# Shaping a minibinder for GerPD

The target is spore germination protein GerPD from Sporosarcina.

Target sequence: MSNTTRPGRNDAPICELLMNLPPLTALTEVVVDGIPFAVTSFININSDTNLAYFLSTVGTTLIVDCDSLSQVSF

Starting minibinder: SDDLKEVLKKVEKLLDIIDDVGEDDIEELKKAVKEIAKNPAFKKMMNAILGLGDGDVEIIFGGKITKKQLKNFLSSMKEDLENFL

Structure prediction before any mutation:
Amino acid sequence: MSNTTRPGRNDAPICELLMNLPPLTALTEVVVDGIPFAVTSFININSDTNLAYFLSTVGTTLIVDCDSLSQVSF
Amino acid sequence: SDDLKEVLKKVEKLLDIIDDVGEDDIEELKKAVKEIAKNPAFKKMMNAILGLGDGDVEIIFGGKITKKQLKNFLSSMKEDLENFL
């Protein structure tokens, strides 16, 4: 373990976070272009299309291009 | 099955023209993709592919969507439709 803290402010790519996140990880919210959506979980992400899939609190599957995500909350 | 064939035709038409779509016309393309994805048979197909039960499916576009991202959506839809049909 040789990780040093060199902050790239606002540089953490959400796509990369989701590609390393276990499927079905519990979430509370995703923000797309400033609009919040209440979710319960991350379903998965397709790295070939950059499409991320989330389950909303009302049971709707949300299909989002991960480059459009500005925030994910646990 | 006739509903999904009509969806596939619309997806194919959009793919045929997408490389010629200018930046000023991307919002119209975005609307066309969302309208296609509202088809209930398409939503049922997506839930089946994802291993989910009956539920709604919604595509959420960000404000700065690119032609590449829209082409990715359309290509994914076409592949899923062809495999399902």

All structures and binding effects here are computed rather than measured, and they may be mistaken.

## The strand and adjoining loops

Introducing D56L and I60M into the binder sharply decreases its predicted affinity. In the starting design, which serves as the template, D56 rests against target T60 and I60 against target V32, F37 and V64. Their backbones hydrogen-bond to target T61 and I63, respectively. The variant cannot be placed reliably, so neither mutation can be singled out.

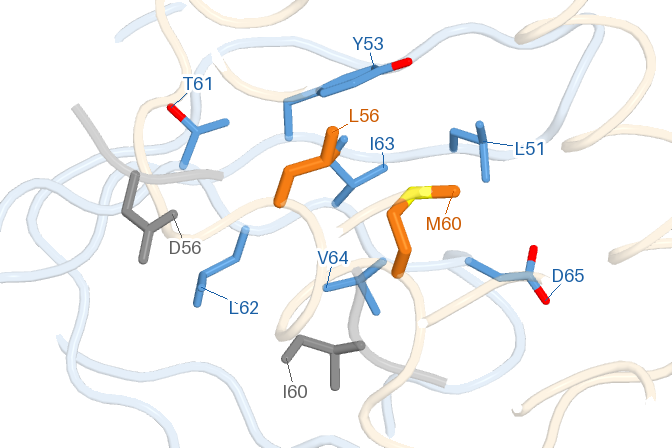
D56L and I60M, laid onto the template's pose near target T61 to D65, with old side chains gray, new ones orange and target residues blue. Throughout, dashed lines are the polar contacts of just the one model drawn; the text goes by what most predictions agree on, which may be fewer bonds.

V57L with I60L, compared with the template, produces looser predicted binding. Binder residue 57 keeps target I63 and adds T61, while L60 retains its backbone bonding but trades target V32 for L62. Both mutations remove β-branched residues, which generally favor strands, and this may outweigh the added contacts.

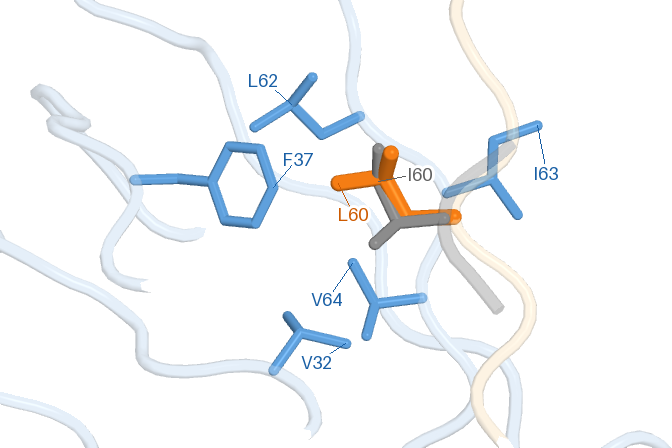
I60L among target V32, F37, L62, I63 and V64.

Once G62L and Q69R are made, the binder is expected to grip far more loosely. Template G62 only grazes target V32, D33 and S68, and Q69 grazes target D65 and D67. No dependable pose emerges, and such faint contacts do not explain the loss.

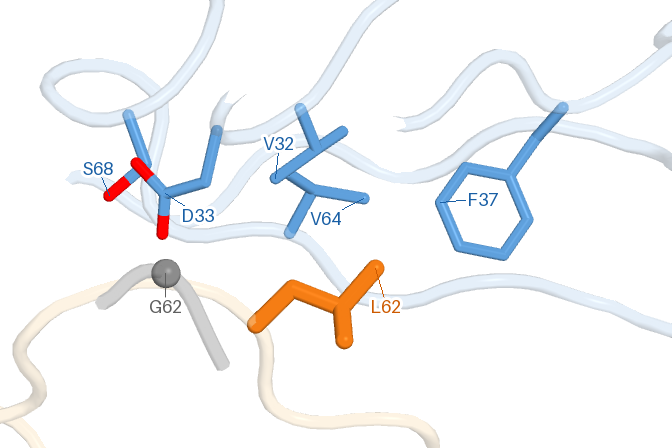
G62L near target V32, D33, F37, V64 and S68.

Introducing A32E, G62P and G63K increases predicted affinity, and this variant becomes the template. P62 settles against target S68, and K63 adds contact with target D33 while preserving the backbone hydrogen bond to it. Binder residue 32 stays off the interface. Elsewhere, binder I60, F73 and S76 gain contacts with target L62, I63 and T49, respectively. Proline may stiffen the loop, and lysine suits an acidic neighbor, but their contributions are not separated.

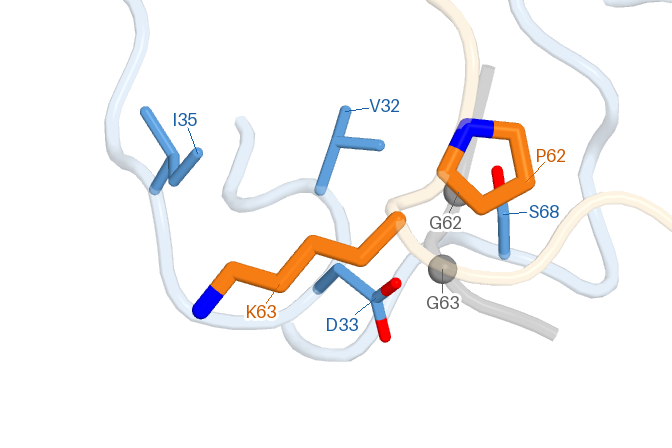
G62P and G63K beside target V32, D33, I35 and S68.

## The helices and the strand's hydrophobic patch

Q69K with S76D produces much looser predicted binding than the template. K69 exchanges contact with target D65 for a salt bridge to D67. D76 stays against target T49 but lacks serine's hydrogen bond to target Y53, and binder D56 loses target T60. The new charge pair appears insufficient to offset the other changes.

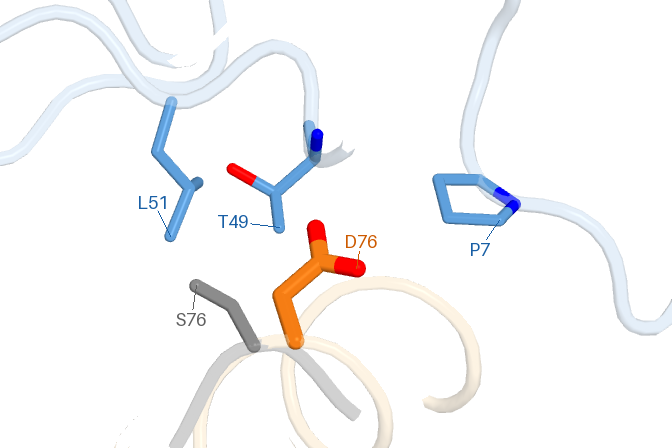
S76D near target P7, T49 and L51, with the old binder laid onto the new pose.

With L50A, K63Y and K64R in place, the binder is predicted to hold far more loosely. Template L50 leans on target Y53, while K63 engages target D33 and K64 only brushes it. The variant's position is uncertain. Alanine removes hydrophobic surface and tyrosine removes a complementary charge, so either could contribute.

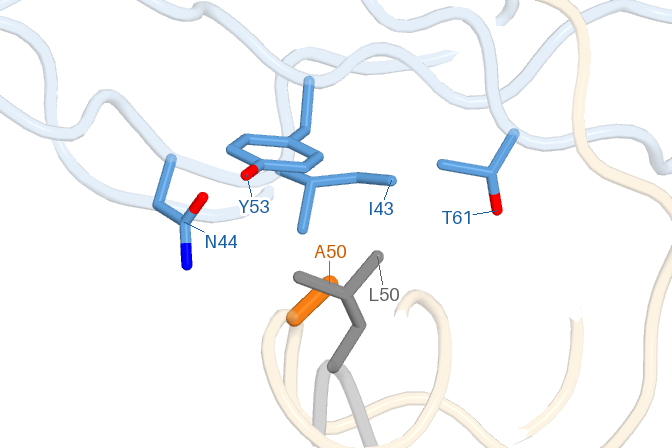
L50A near target I43, N44, Y53 and T61.

Introducing I60R and F73Y greatly lowers predicted affinity. Template I60 fills the patch formed by target V32, F37, L62 and V64, and F73 meets target L51, I63 and D65. No reliable complex is modelled. Putting arginine's charge among nonpolar groups is a plausible cause, although tyrosine's added hydroxyl may also matter.

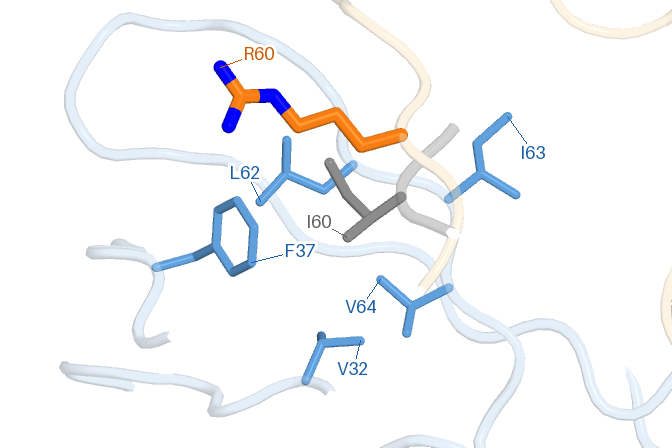
I60R laid onto the template's pose among target V32, F37, L62, I63 and V64.

L50Q, N72L and E79F together produce much weaker computed binding. In the template, L50 contacts target Y53, N72 contacts target T49, and E79 lies at the fringe near target N46. The variant has no trustworthy pose. Making a hydrophobic contact polar and two polar positions hydrophobic may mismatch this surface.

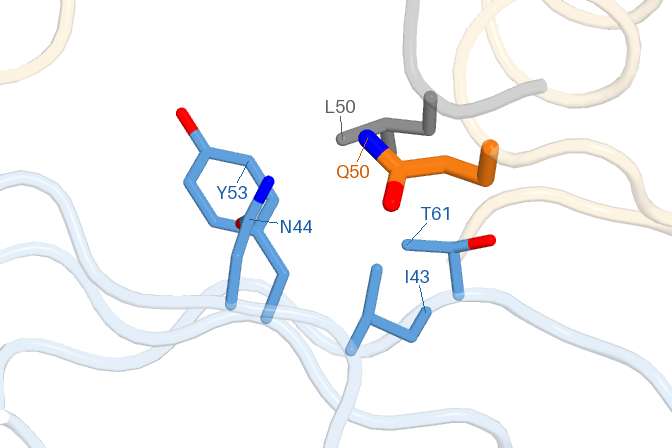
L50Q near target I43, N44, Y53 and T61.

## The strand edge and the acidic patch

Once E58H and P62Q are made, the predicted grip is far looser. Template E58 pairs with target T61 and I63 through its backbone, and P62 touches target S68. The variant's placement is unresolved. Histidine could form the same backbone bonds, so the loss may instead reflect altered charge or a more flexible loop.

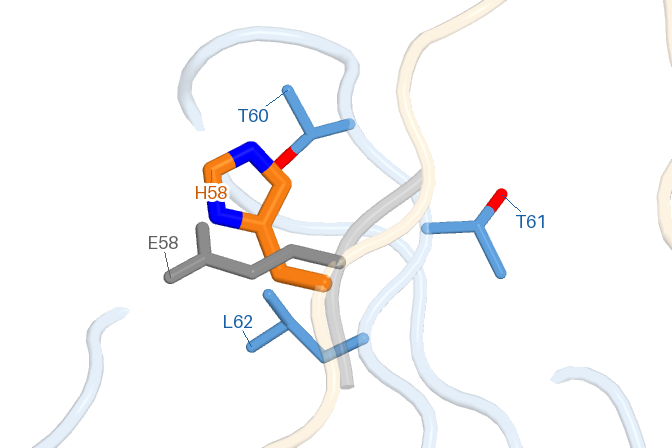
E58H beside target T60, T61 and L62.

Introducing Q69K and E79Q raises predicted affinity, giving a new template. K69 keeps glutamine's contact with target D65 and forms salt bridges to both D65 and D67. Binder residue 79 loses its faint contact with target N46, and F73 loses target I63. Both mutations make the binder less negative, which should suit this acidic target. Because Q69K also appears in the weaker S76D variant, suspicion there shifts toward the aspartate.

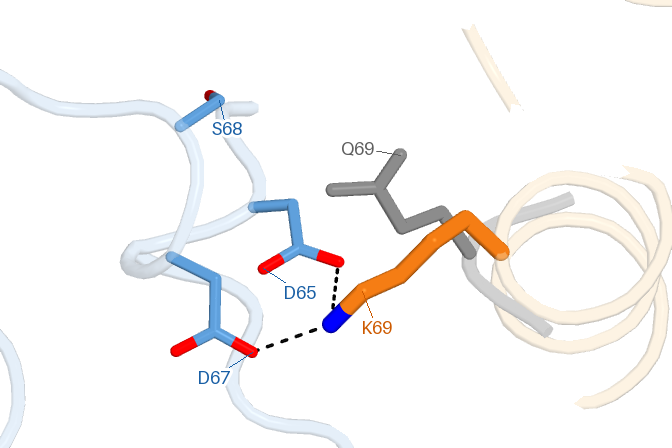
Q69K beside target D65, D67 and S68.

V57I with P62R produces predicted binding about equivalent to the template's, and neither is retained. I57 adds target T61 to its I63 contact, and R62 touches target S68 as proline does. Binder L52 gains target T61, while D56 loses T60. Proline thus appears dispensable, at least in this combination.

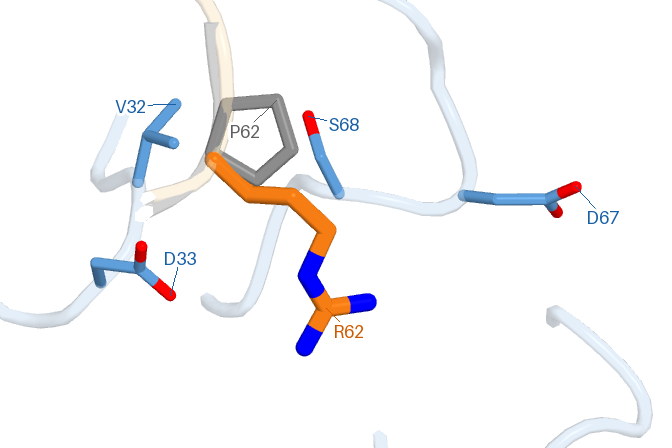
P62R near target V32, D33, D67 and S68.

## The flanking helices

Once D16K and S76D are made, the binder is expected to grip much more loosely. Binder residue 16 has no lasting target contact in either form. D76 keeps target T49 and gains a hydrogen bond to target N46, but binder N72 loses its bond to the T49 backbone and I60 loses target L62. Binder F73 shifts from target D65 to I63. Both S76D variants fare poorly with different partners, suggesting that a carboxylate here is costly despite any bond it adds.

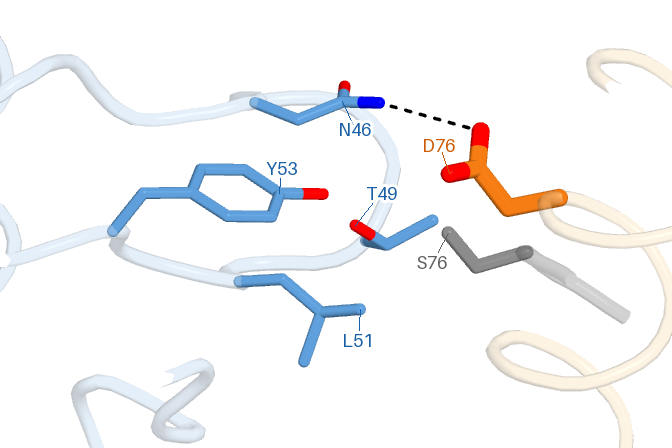
S76D among target N46, T49, L51 and Y53.

Introducing L50M and K69A sharply reduces predicted affinity. M50 keeps target Y53 but loses I43, and A69 only skims target D65, giving up the salt bridges. Binder N72 also loses its bond to target T49. Binder F73 regains target I63 and S76 bonds to target Y53, apparently without making up the deficit.

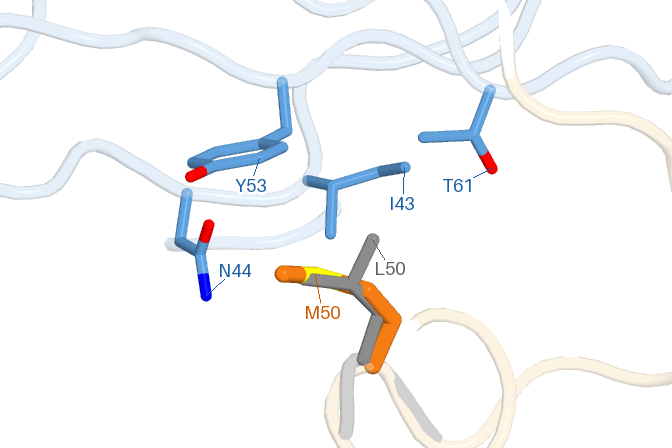
L50M near target I43, N44, Y53 and T61.

## The strand, the loop and binder position 73

E58I, I60E and F73W produce far looser predicted binding than the template. The mutations alter both the strand paired with target T61 and I63 and the ring lying against target L51 and D65. No credible pose results. As with arginine, a charge at binder position 60 probably suits the hydrophobic patch poorly, though tryptophan's bulk could also interfere.

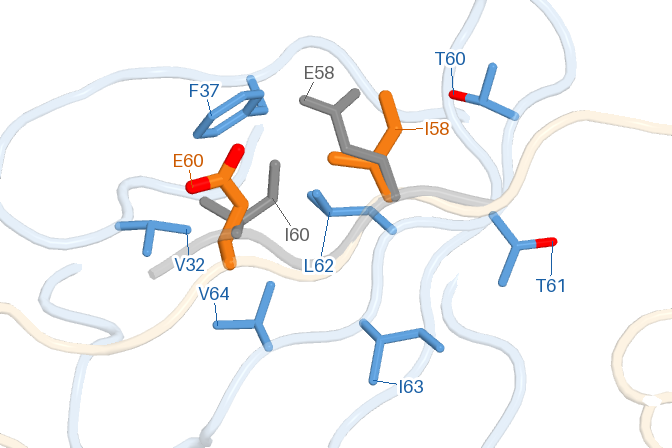
I60E and E58I near target V32, F37 and T60 to V64.

With K63R and F73L, the binder is predicted to grip about as tightly as the template, which stays unchanged. R63 keeps the backbone hydrogen bond to target D33 and adds a salt bridge, but lacks lysine's bond to the D33 backbone. L73 keeps target L51 and loses D65. The effects may cancel, or each may be small.

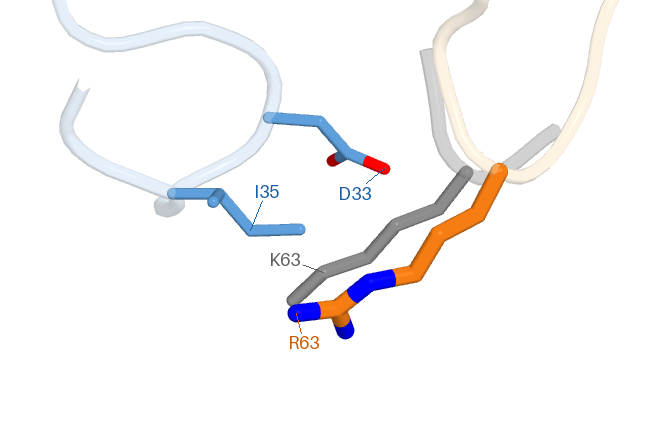
K63R beside target D33 and I35.

Introducing E27D and F73H increases predicted affinity, and both enter the template. Binder residue 27 remains away from the target. H73 retains target L51 but no longer touches D65. A smaller, more polar ring may suit this boundary between nonpolar and acidic surface, but the contacts do not explain the gain, and E27D could act indirectly.

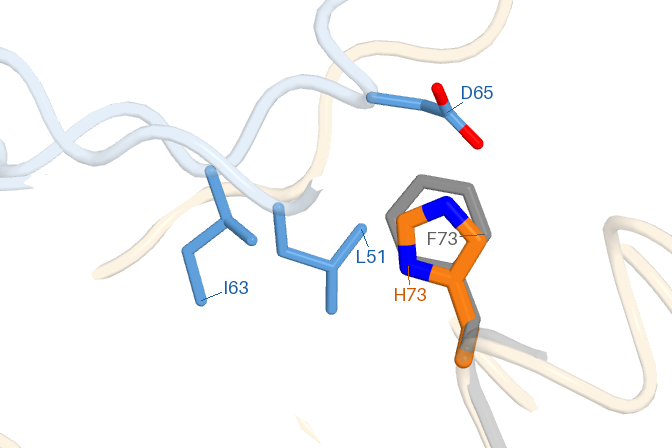
F73H near target L51, I63 and D65.

D54G with H73I produces looser predicted binding, and the template stands. Binder residue 54 goes from no steady contact to a glancing one with target G59, while I73 scarcely reaches target L51. Phenylalanine, leucine and histidine all maintain that contact, so isoleucine's shape may fit less well. Glycine may also loosen the loop.

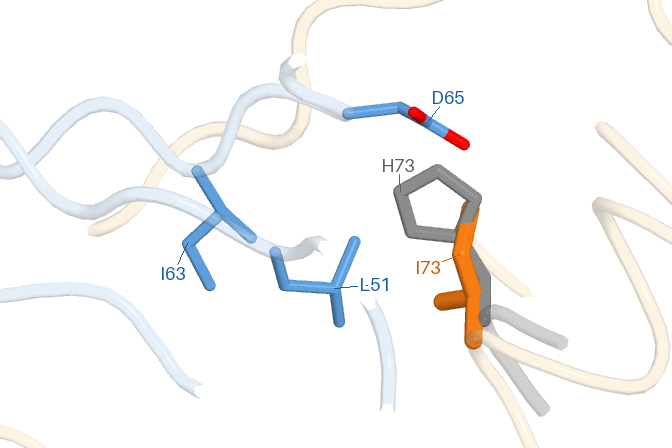
H73I near target L51, I63 and D65.

## The complete interface

The best design carries E27D, A32E, G62P, G63K, Q69K, F73H and E79Q. Its interface is modelled with confidence, and it is predicted to bind far better than the starting design.

Final minibinder: SDDLKEVLKKVEKLLDIIDDVGEDDIDELKKEVKEIAKNPAFKKMMNAILGLGDGDVEIIFPKKITKKKLKNHLSSMKQDLENFL

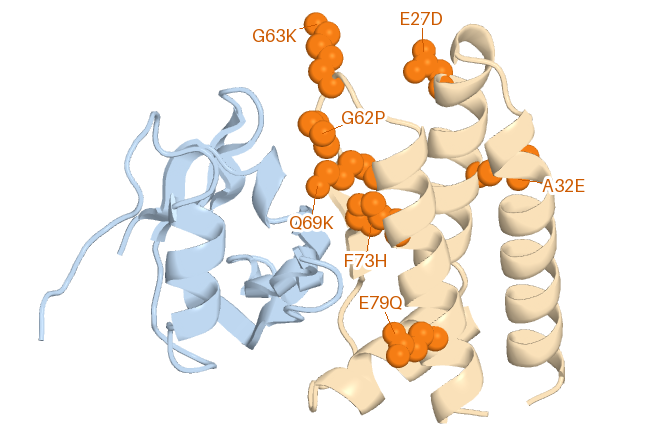
The final complex, with the target pale blue, the binder pale orange and side chains that differ from the start as orange spheres.

## What GerPD wants from a binder

The predictions favor a binder strand whose residues 56, 58 and 60 pair through their backbones with target T61 and I63. β-branched side chains at binder positions 57 and 59 cover target I63, and isoleucine at 60 fills the patch of target V32, F37, L62 and V64. Leucine at binder position 50 covers target I43 and Y53.

Around this core, the predictions favor lysine at binder position 69 for target D65 and D67, and lysine or arginine at 63 for target D33. Proline or arginine at 62 can meet target S68. Histidine at 73 sits against target L51, while neutral, polar N72 and S76 meet target T49.

The changes to avoid appear to be a charge at binder position 60, aspartate at 76, replacement of L50 and loss of the lysine at 69. Since every variant combines mutations, these preferences remain inferences.